Designing a nanobody against super-infection exclusion protein B

The target is super-infection exclusion protein B from Vibrio anguillarum: VKENERYQRILERLDNYEKSVLREFFISQKNTEEFCFDDATVMGLIKKGVIKQVSNHAYQTDITGRVGKFRIDDRAIDYLNEGDFDAINHVARPEWVERIEIYKTIQSKALEIGRQIKHL

The starting nanobody, numbered sequentially along its chain: EVKLVESGGGLVQPGGSLRLSCAASGSISIILLMGWYRQTPGKQRDLVADIAIIGGTDYGDSVKGRFTISRDNTKNTVYLQMNSLKPEDTAVYYCYGFDSDLDVYWGQGTQVTVSS

Computed backbone of the complex, before any changes:
Amino acid sequence: VKENERYQRILERLDNYEKSVLREFFISQKNTEEFCFDDATVMGLIKKGVIKQVSNHAYQTDITGRVGKFRIDDRAIDYLNEGDFDAINHVARPEWVERIEIYKTIQSKALEIGRQIKHL
Amino acid sequence: EVKLVESGGGLVQPGGSLRLSCAASGSISIILLMGWYRQTPGKQRDLVADIAIIGGTDYGDSVKGRFTISRDNTKNTVYLQMNSLKPEDTAVYYCYGFDSDLDVYWGQGTQVTVSS
């Protein structure tokens, strides 16, 4: 009871940077995303229990930093579904999102090359 | 550990040419893909060009027809011939490589400045 009220207060008090991280779930329409957890905002959301690591599968690269797979907490799903992210349309996506996207693009090309080599 | 060593940047006038090189040294992993991204201040890195070990190439739209990427697999070296340079080509050019162990490597970056 009081624990649930404290959790809802945490959600009500999220700053724009924290909201921009959660917005990534909204953009992708998924409850699980890859986040750089070297990032202080991401670490803060983990400590608040708003996001939880869902796999011990993590990777680290020069461009991405340390990346893990995270799920939004069930108690925060209604917050996400309410779609109040219009208020932060002016807030840029977290910087590490672009770096992960570049890595994934490069990885996709390399894996296709590997498939082509095996086919020959 | 693979290390990428870049060279060939500099200052050039519009319409001029430059040739960038990037050599991979260290571990003898197969480098499946090599190329360049570039970054202007305040913007994201954009693909310039890359080339697969099997010879396939990809170019960013803004450089097609002006830039040519090639690689010497015996030297683990990639080259970017940049012709008909424009002021909008001014950027830091980052070499990268992606090896068969699924590791990505980045060079230190090479400044290219196209100015009259």

All structures and binding outcomes described here come from computational prediction, and none has been measured.

1. A quick pass on L32F predicts that it hurts binding. The binder's Leu32, in CDR1, rests against target Ala110, and with phenylalanine there the nanobody has no reliable placement. The rigid ring may fit less easily than leucine, but there are no new contacts to confirm that. The starting design remains the baseline.

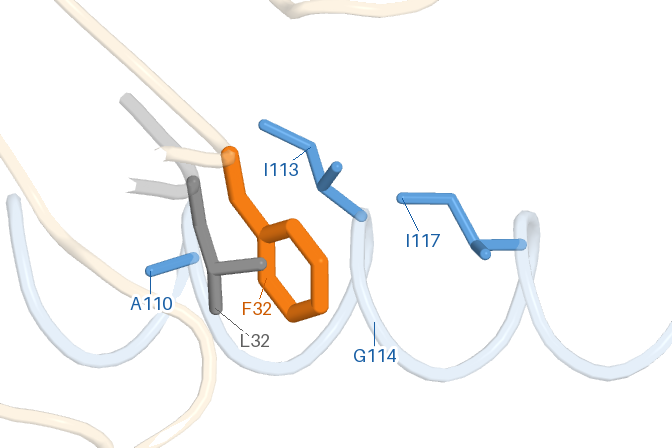
L32F beside target Ala110, Ile113, Gly114 and Ile117, with the old side chain in gray, the new one in orange and the target's residues in blue. Each close-up shows one of several predicted models, with close polar atoms joined by dashes; a bond that most other predictions lack is treated as absent in the text.

2. Under I54T, the predicted affinity hardly moves. Ile54 in CDR2 lies against target Gln116 and Ile117, whereas the smaller, more polar threonine only grazes Gln116. That packing seems to contribute little, but giving it up gains nothing, so Ile54 stays.

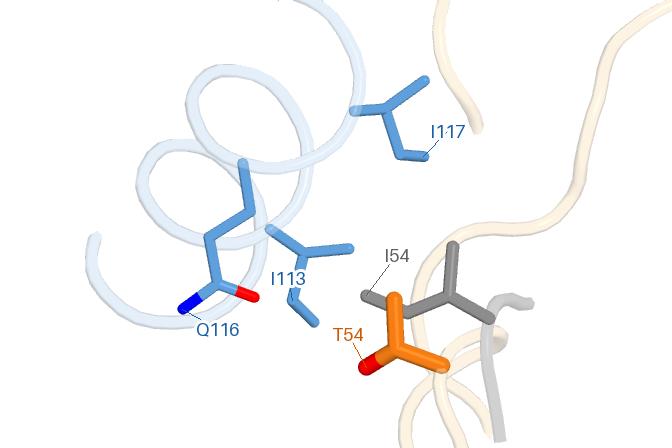
I54T with target Ile113, Gln116 and Ile117.

3. The mutant modeled here is I53F, and it appears to enhance binding. Ile53 in CDR2 scarcely reaches target Ile113 and Ile117. The longer phenylalanine settles onto Ile117, and the binder's Leu32 picks up target Gly114. Better coverage of this nonpolar stretch of helix is the likely benefit, and I53F joins the baseline.

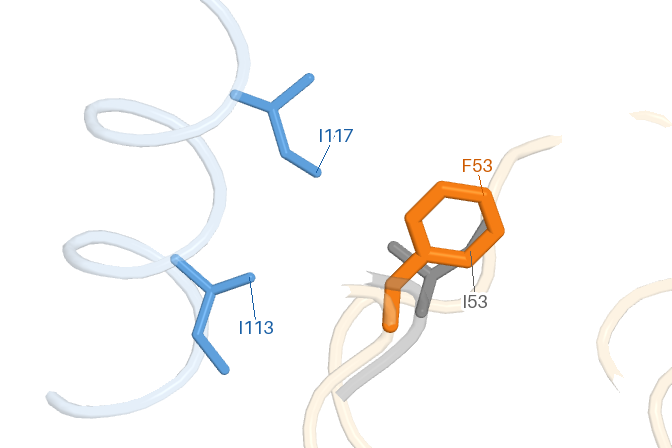
I53F with target Ile113 and Ile117.

4. A quick look at D50N suggests weaker predicted binding. Asp50 in CDR2 forms a salt bridge with target Lys109. Asparagine has much the same shape without the charge, and the mutant docks differently, with Asn50 lying against target Gly114 and hydrogen bonding to its backbone. The charge pair probably helps fix the nanobody's position on the helix, and Asp50 is kept.

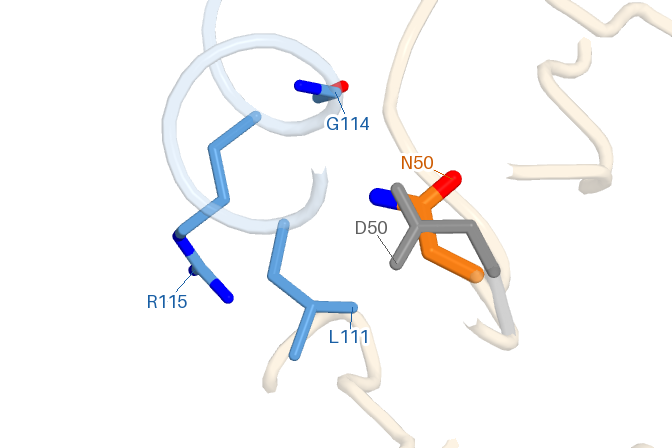
D50N with target Leu111, Gly114 and Arg115, the old binder laid onto the new pose.

5. Under F98L, the computed affinity drops sharply. Phe98 in CDR3 spreads across target Ile106, Gln107 and Ala110, while the leucine mutant yields no convincing complex. Leucine is also hydrophobic, so the breadth or flatness of the ring presumably matters. The baseline keeps Phe98.

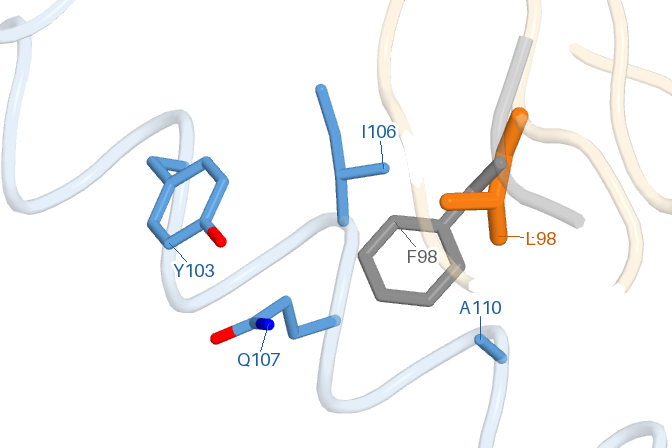
F98L with target Tyr103, Ile106, Gln107 and Ala110.

6. Modeled in this case is D58P, which appears to impair binding severely. Asp58 in CDR2 makes the other salt bridge to target Lys109, and the proline mutant cannot be placed with any certainty. Proline both removes the charge and constrains the backbone, so either effect could be responsible. Asp58 stays.

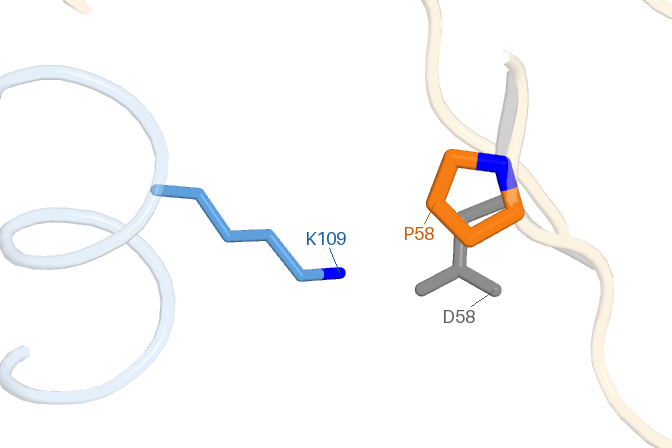
D58P with target Lys109, the mutant laid onto the earlier design's pose.

7. A quick pass on L32Y predicts that it helps binding. In the baseline, Leu32 contacts target Ala110, Ile113 and Gly114, and tyrosine keeps these while extending to Ile117. The added reach may help, but a ring alone is an incomplete explanation, since phenylalanine here did worse in the starting design. L32Y is carried forward with I53F.

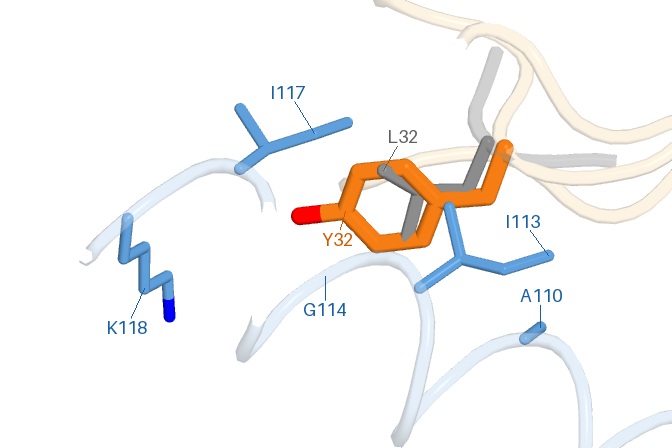
L32Y with target Ala110, Ile113, Gly114, Ile117 and Lys118.

8. With F98H, the expected affinity falls a long way. The binder's Phe98 now touches target Tyr103 as well as Ile106, Gln107 and Ala110, and histidine leaves the docking unresolved. Its ring is flat but smaller and more polar, which probably suits this largely nonpolar patch poorly. The baseline is unchanged.

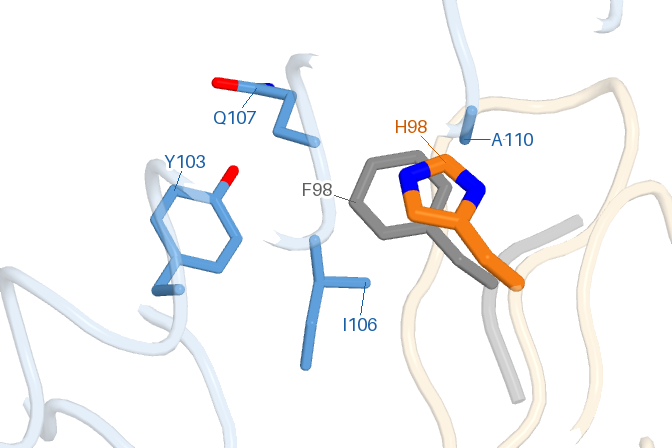
F98H with target Tyr103, Ile106, Gln107 and Ala110.

9. The substitution modeled here is F98I, and it appears to weaken binding. Isoleucine holds on to target Ile106, Gln107 and Ala110 but loses Tyr103. The binder's Leu102 gains target Leu111, while its Arg45 loses a backbone hydrogen bond to target Glu98 and its Val104 leaves target Thr61. An aliphatic side chain again seems an incomplete replacement for the ring, though the contacts do not explain why isoleucine costs less than leucine. Phe98 is retained.

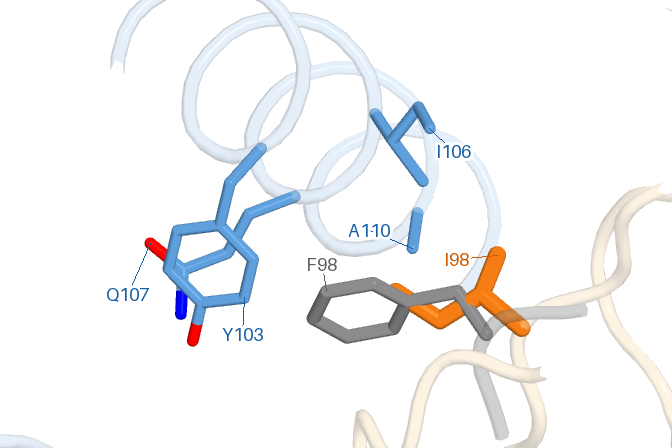
F98I with target Tyr103, Ile106, Gln107 and Ala110.

10. A quick check of Y32F predicts a large loss of binding. Tyr32 covers target Ala110, Ile113, Gly114 and Ile117, and removing just its hydroxyl leaves no trustworthy binding mode. Together with L32F, this points to the hydroxyl as what makes a ring acceptable here. Tyr32 shows no hydrogen bond to the target, so the contacts leave the reason open. Tyrosine stays.

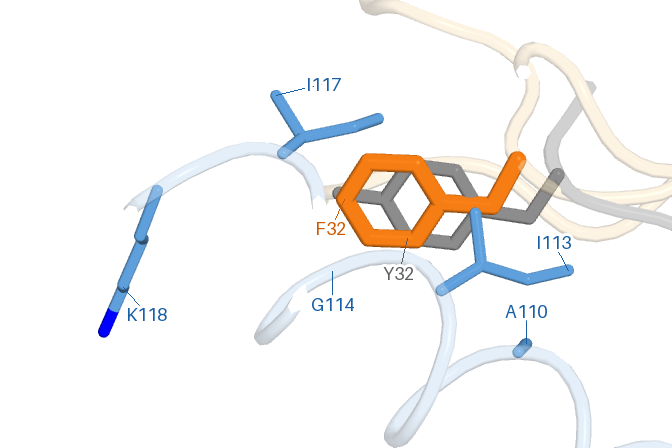
Y32F with target Ala110, Ile113, Gly114, Ile117 and Lys118.

11. Under V104F, the predicted affinity moves upward. Val104 in CDR3 meets target Thr61 and Tyr103, and phenylalanine adds Ile63 and Ile106, apparently filling more of the space between the helix and the neighboring strand and loop. In the binder's framework, Trp106 gives up target Ile106, while Arg45 gains a salt bridge to target Glu98 and packing against Arg99. The benefit may come from both the ring and these adjustments. V104F enters the baseline alongside L32Y and I53F.

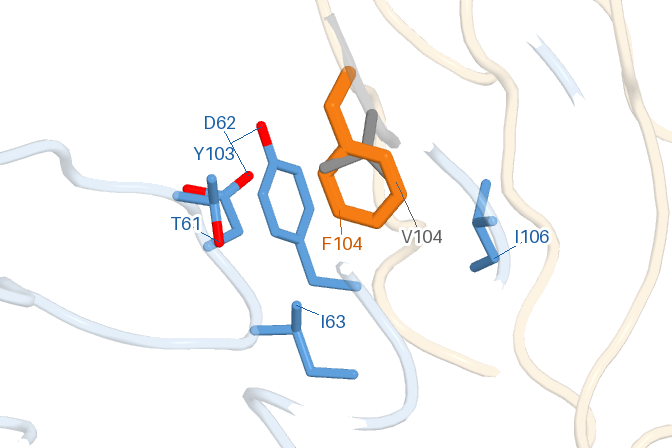
V104F with target Thr61, Asp62, Ile63, Tyr103 and Ile106.

12. What is modeled here is L33W, and it appears to impair binding greatly. Leu33 in CDR1 sits among target Ile106, Lys109 and Ile113. Tryptophan trades Ile106 for Ala110 and hydrogen bonds to the Lys109 backbone. The binder's Ile30 and Ile54 gain target Ile117 and Ile113 respectively, but its Arg45 loses target Arg99 and its Phe104 loses target Thr61. The bulky indole may tighten one end of the interface at the other's expense, and Leu33 is kept.

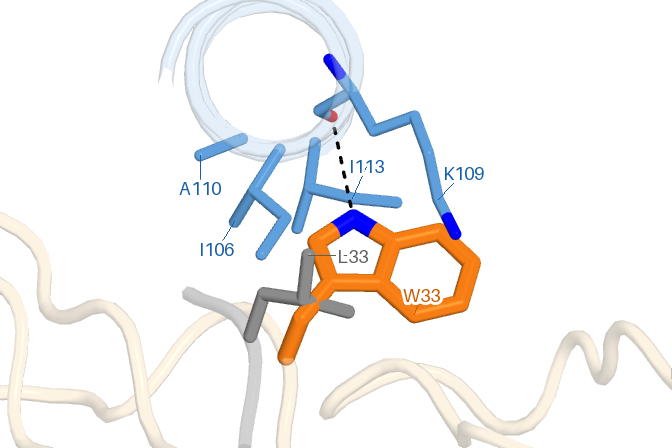
L33W with target Ile106, Lys109, Ala110 and Ile113.

13. A quick pass on F104N predicts much weaker binding. Phe104 spans target Thr61, Ile63, Tyr103 and Ile106, and the asparagine mutant finds no well-defined position. A small polar amide is a poor match for those side chains, consistent with a site that rewards the step from valine to a larger hydrophobic group. Phe104 remains.

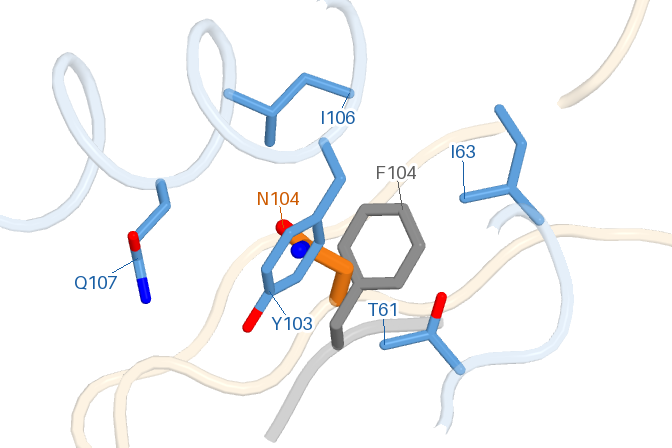
F104N with target Thr61, Ile63, Tyr103, Ile106 and Gln107, the mutant laid onto the earlier design's pose.

14. Under L33Y, the computed affinity moves steeply downward. Leu33 fits against target Ile106, Lys109 and Ile113, whereas tyrosine gives no dependable arrangement of the two proteins. Taken with the tryptophan result, this suggests too little room for a large aromatic side chain. The baseline keeps leucine.

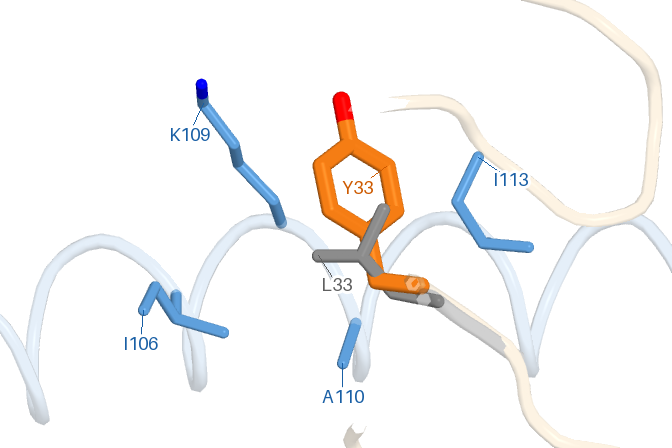
L33Y with target Ile106, Lys109, Ala110 and Ile113.

15. The mutant modeled in this case is F98A, and it appears to weaken binding substantially. Where Phe98 covers target Tyr103, Ile106, Gln107 and Ala110, alanine only brushes Ile106 and Ala110. The binder's Leu102 picks up target Ala110 and Leu111, and its Phe104 reaches Gln107, but its Arg45 loses the salt bridge to Glu98 and its packing against Glu98 and Arg99. The neighbors seem unable to make up for the missing ring, so Phe98 stays.

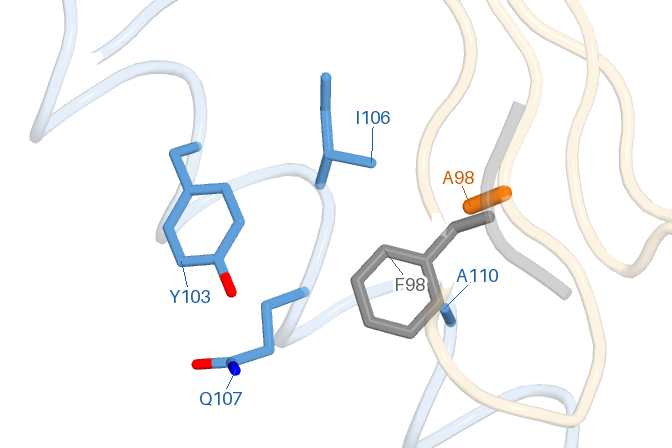
F98A with target Tyr103, Ile106, Gln107 and Ala110.

16. A quick look at F98Y predicts essentially unchanged binding. Tyrosine preserves the packing against target Ile106, Gln107 and Ala110, loses Tyr103 and adds a hydrogen bond to Gln107. The six-membered aromatic ring seems to be what counts, with the hydroxyl offering no net gain. The baseline retains phenylalanine.

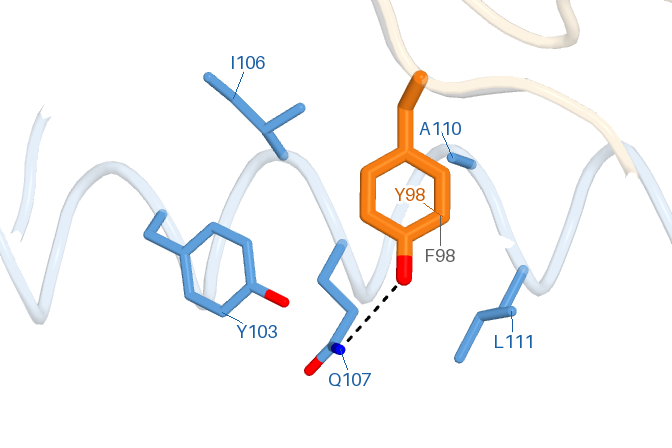
F98Y with target Tyr103, Ile106, Gln107, Ala110 and Leu111.

The best design overall carries L32Y, I53F and V104F. It is predicted to bind far better than the starting nanobody, although confidence in its modeled interface is only moderate.

Its sequence is: EVKLVESGGGLVQPGGSLRLSCAASGSISIIYLMGWYRQTPGKQRDLVADIAFIGGTDYGDSVKGRFTISRDNTKNTVYLQMNSLKPEDTAVYYCYGFDSDLDFYWGQGTQVTVSS

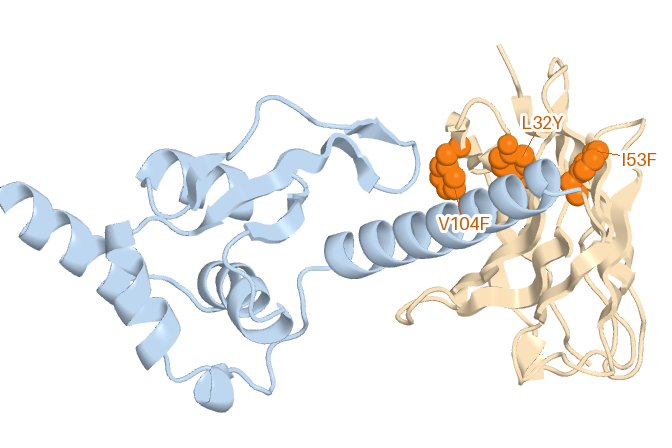
The whole final complex, with the target in pale blue, the binder in pale orange and the side chains changed by L32Y, I53F and V104F as orange spheres.

The predictions favor a binder that covers the target's largely hydrophobic helical face from Ile102 to Ile117, with side chains sized to each site. In CDR3, that means phenylalanine or tyrosine at 98, over target Ile106, Gln107 and Ala110, and phenylalanine at 104, reaching from the helix to target Thr61 and Ile63. Toward target Ile117, they favor tyrosine at binder position 32 and phenylalanine at 53, while 54 tolerates threonine. Between these ends, the binder does best with leucine at 33 and with Asp50 and Asp58 paired to target Lys109. Framework residues Tyr37, Gln44, Arg45 and Trp106, along with the binder's Ala52 and Tyr96, also line the interface, though no mutant tests them.

The predictions argue against smaller side chains at binder position 98, a small polar one at 104, bulky aromatics at 33, phenylalanine at 32, and substitutions that take either acidic partner from target Lys109. Added bulk appears to pay where it reaches further hydrophobic surface while leaving the rest of the interface largely in place.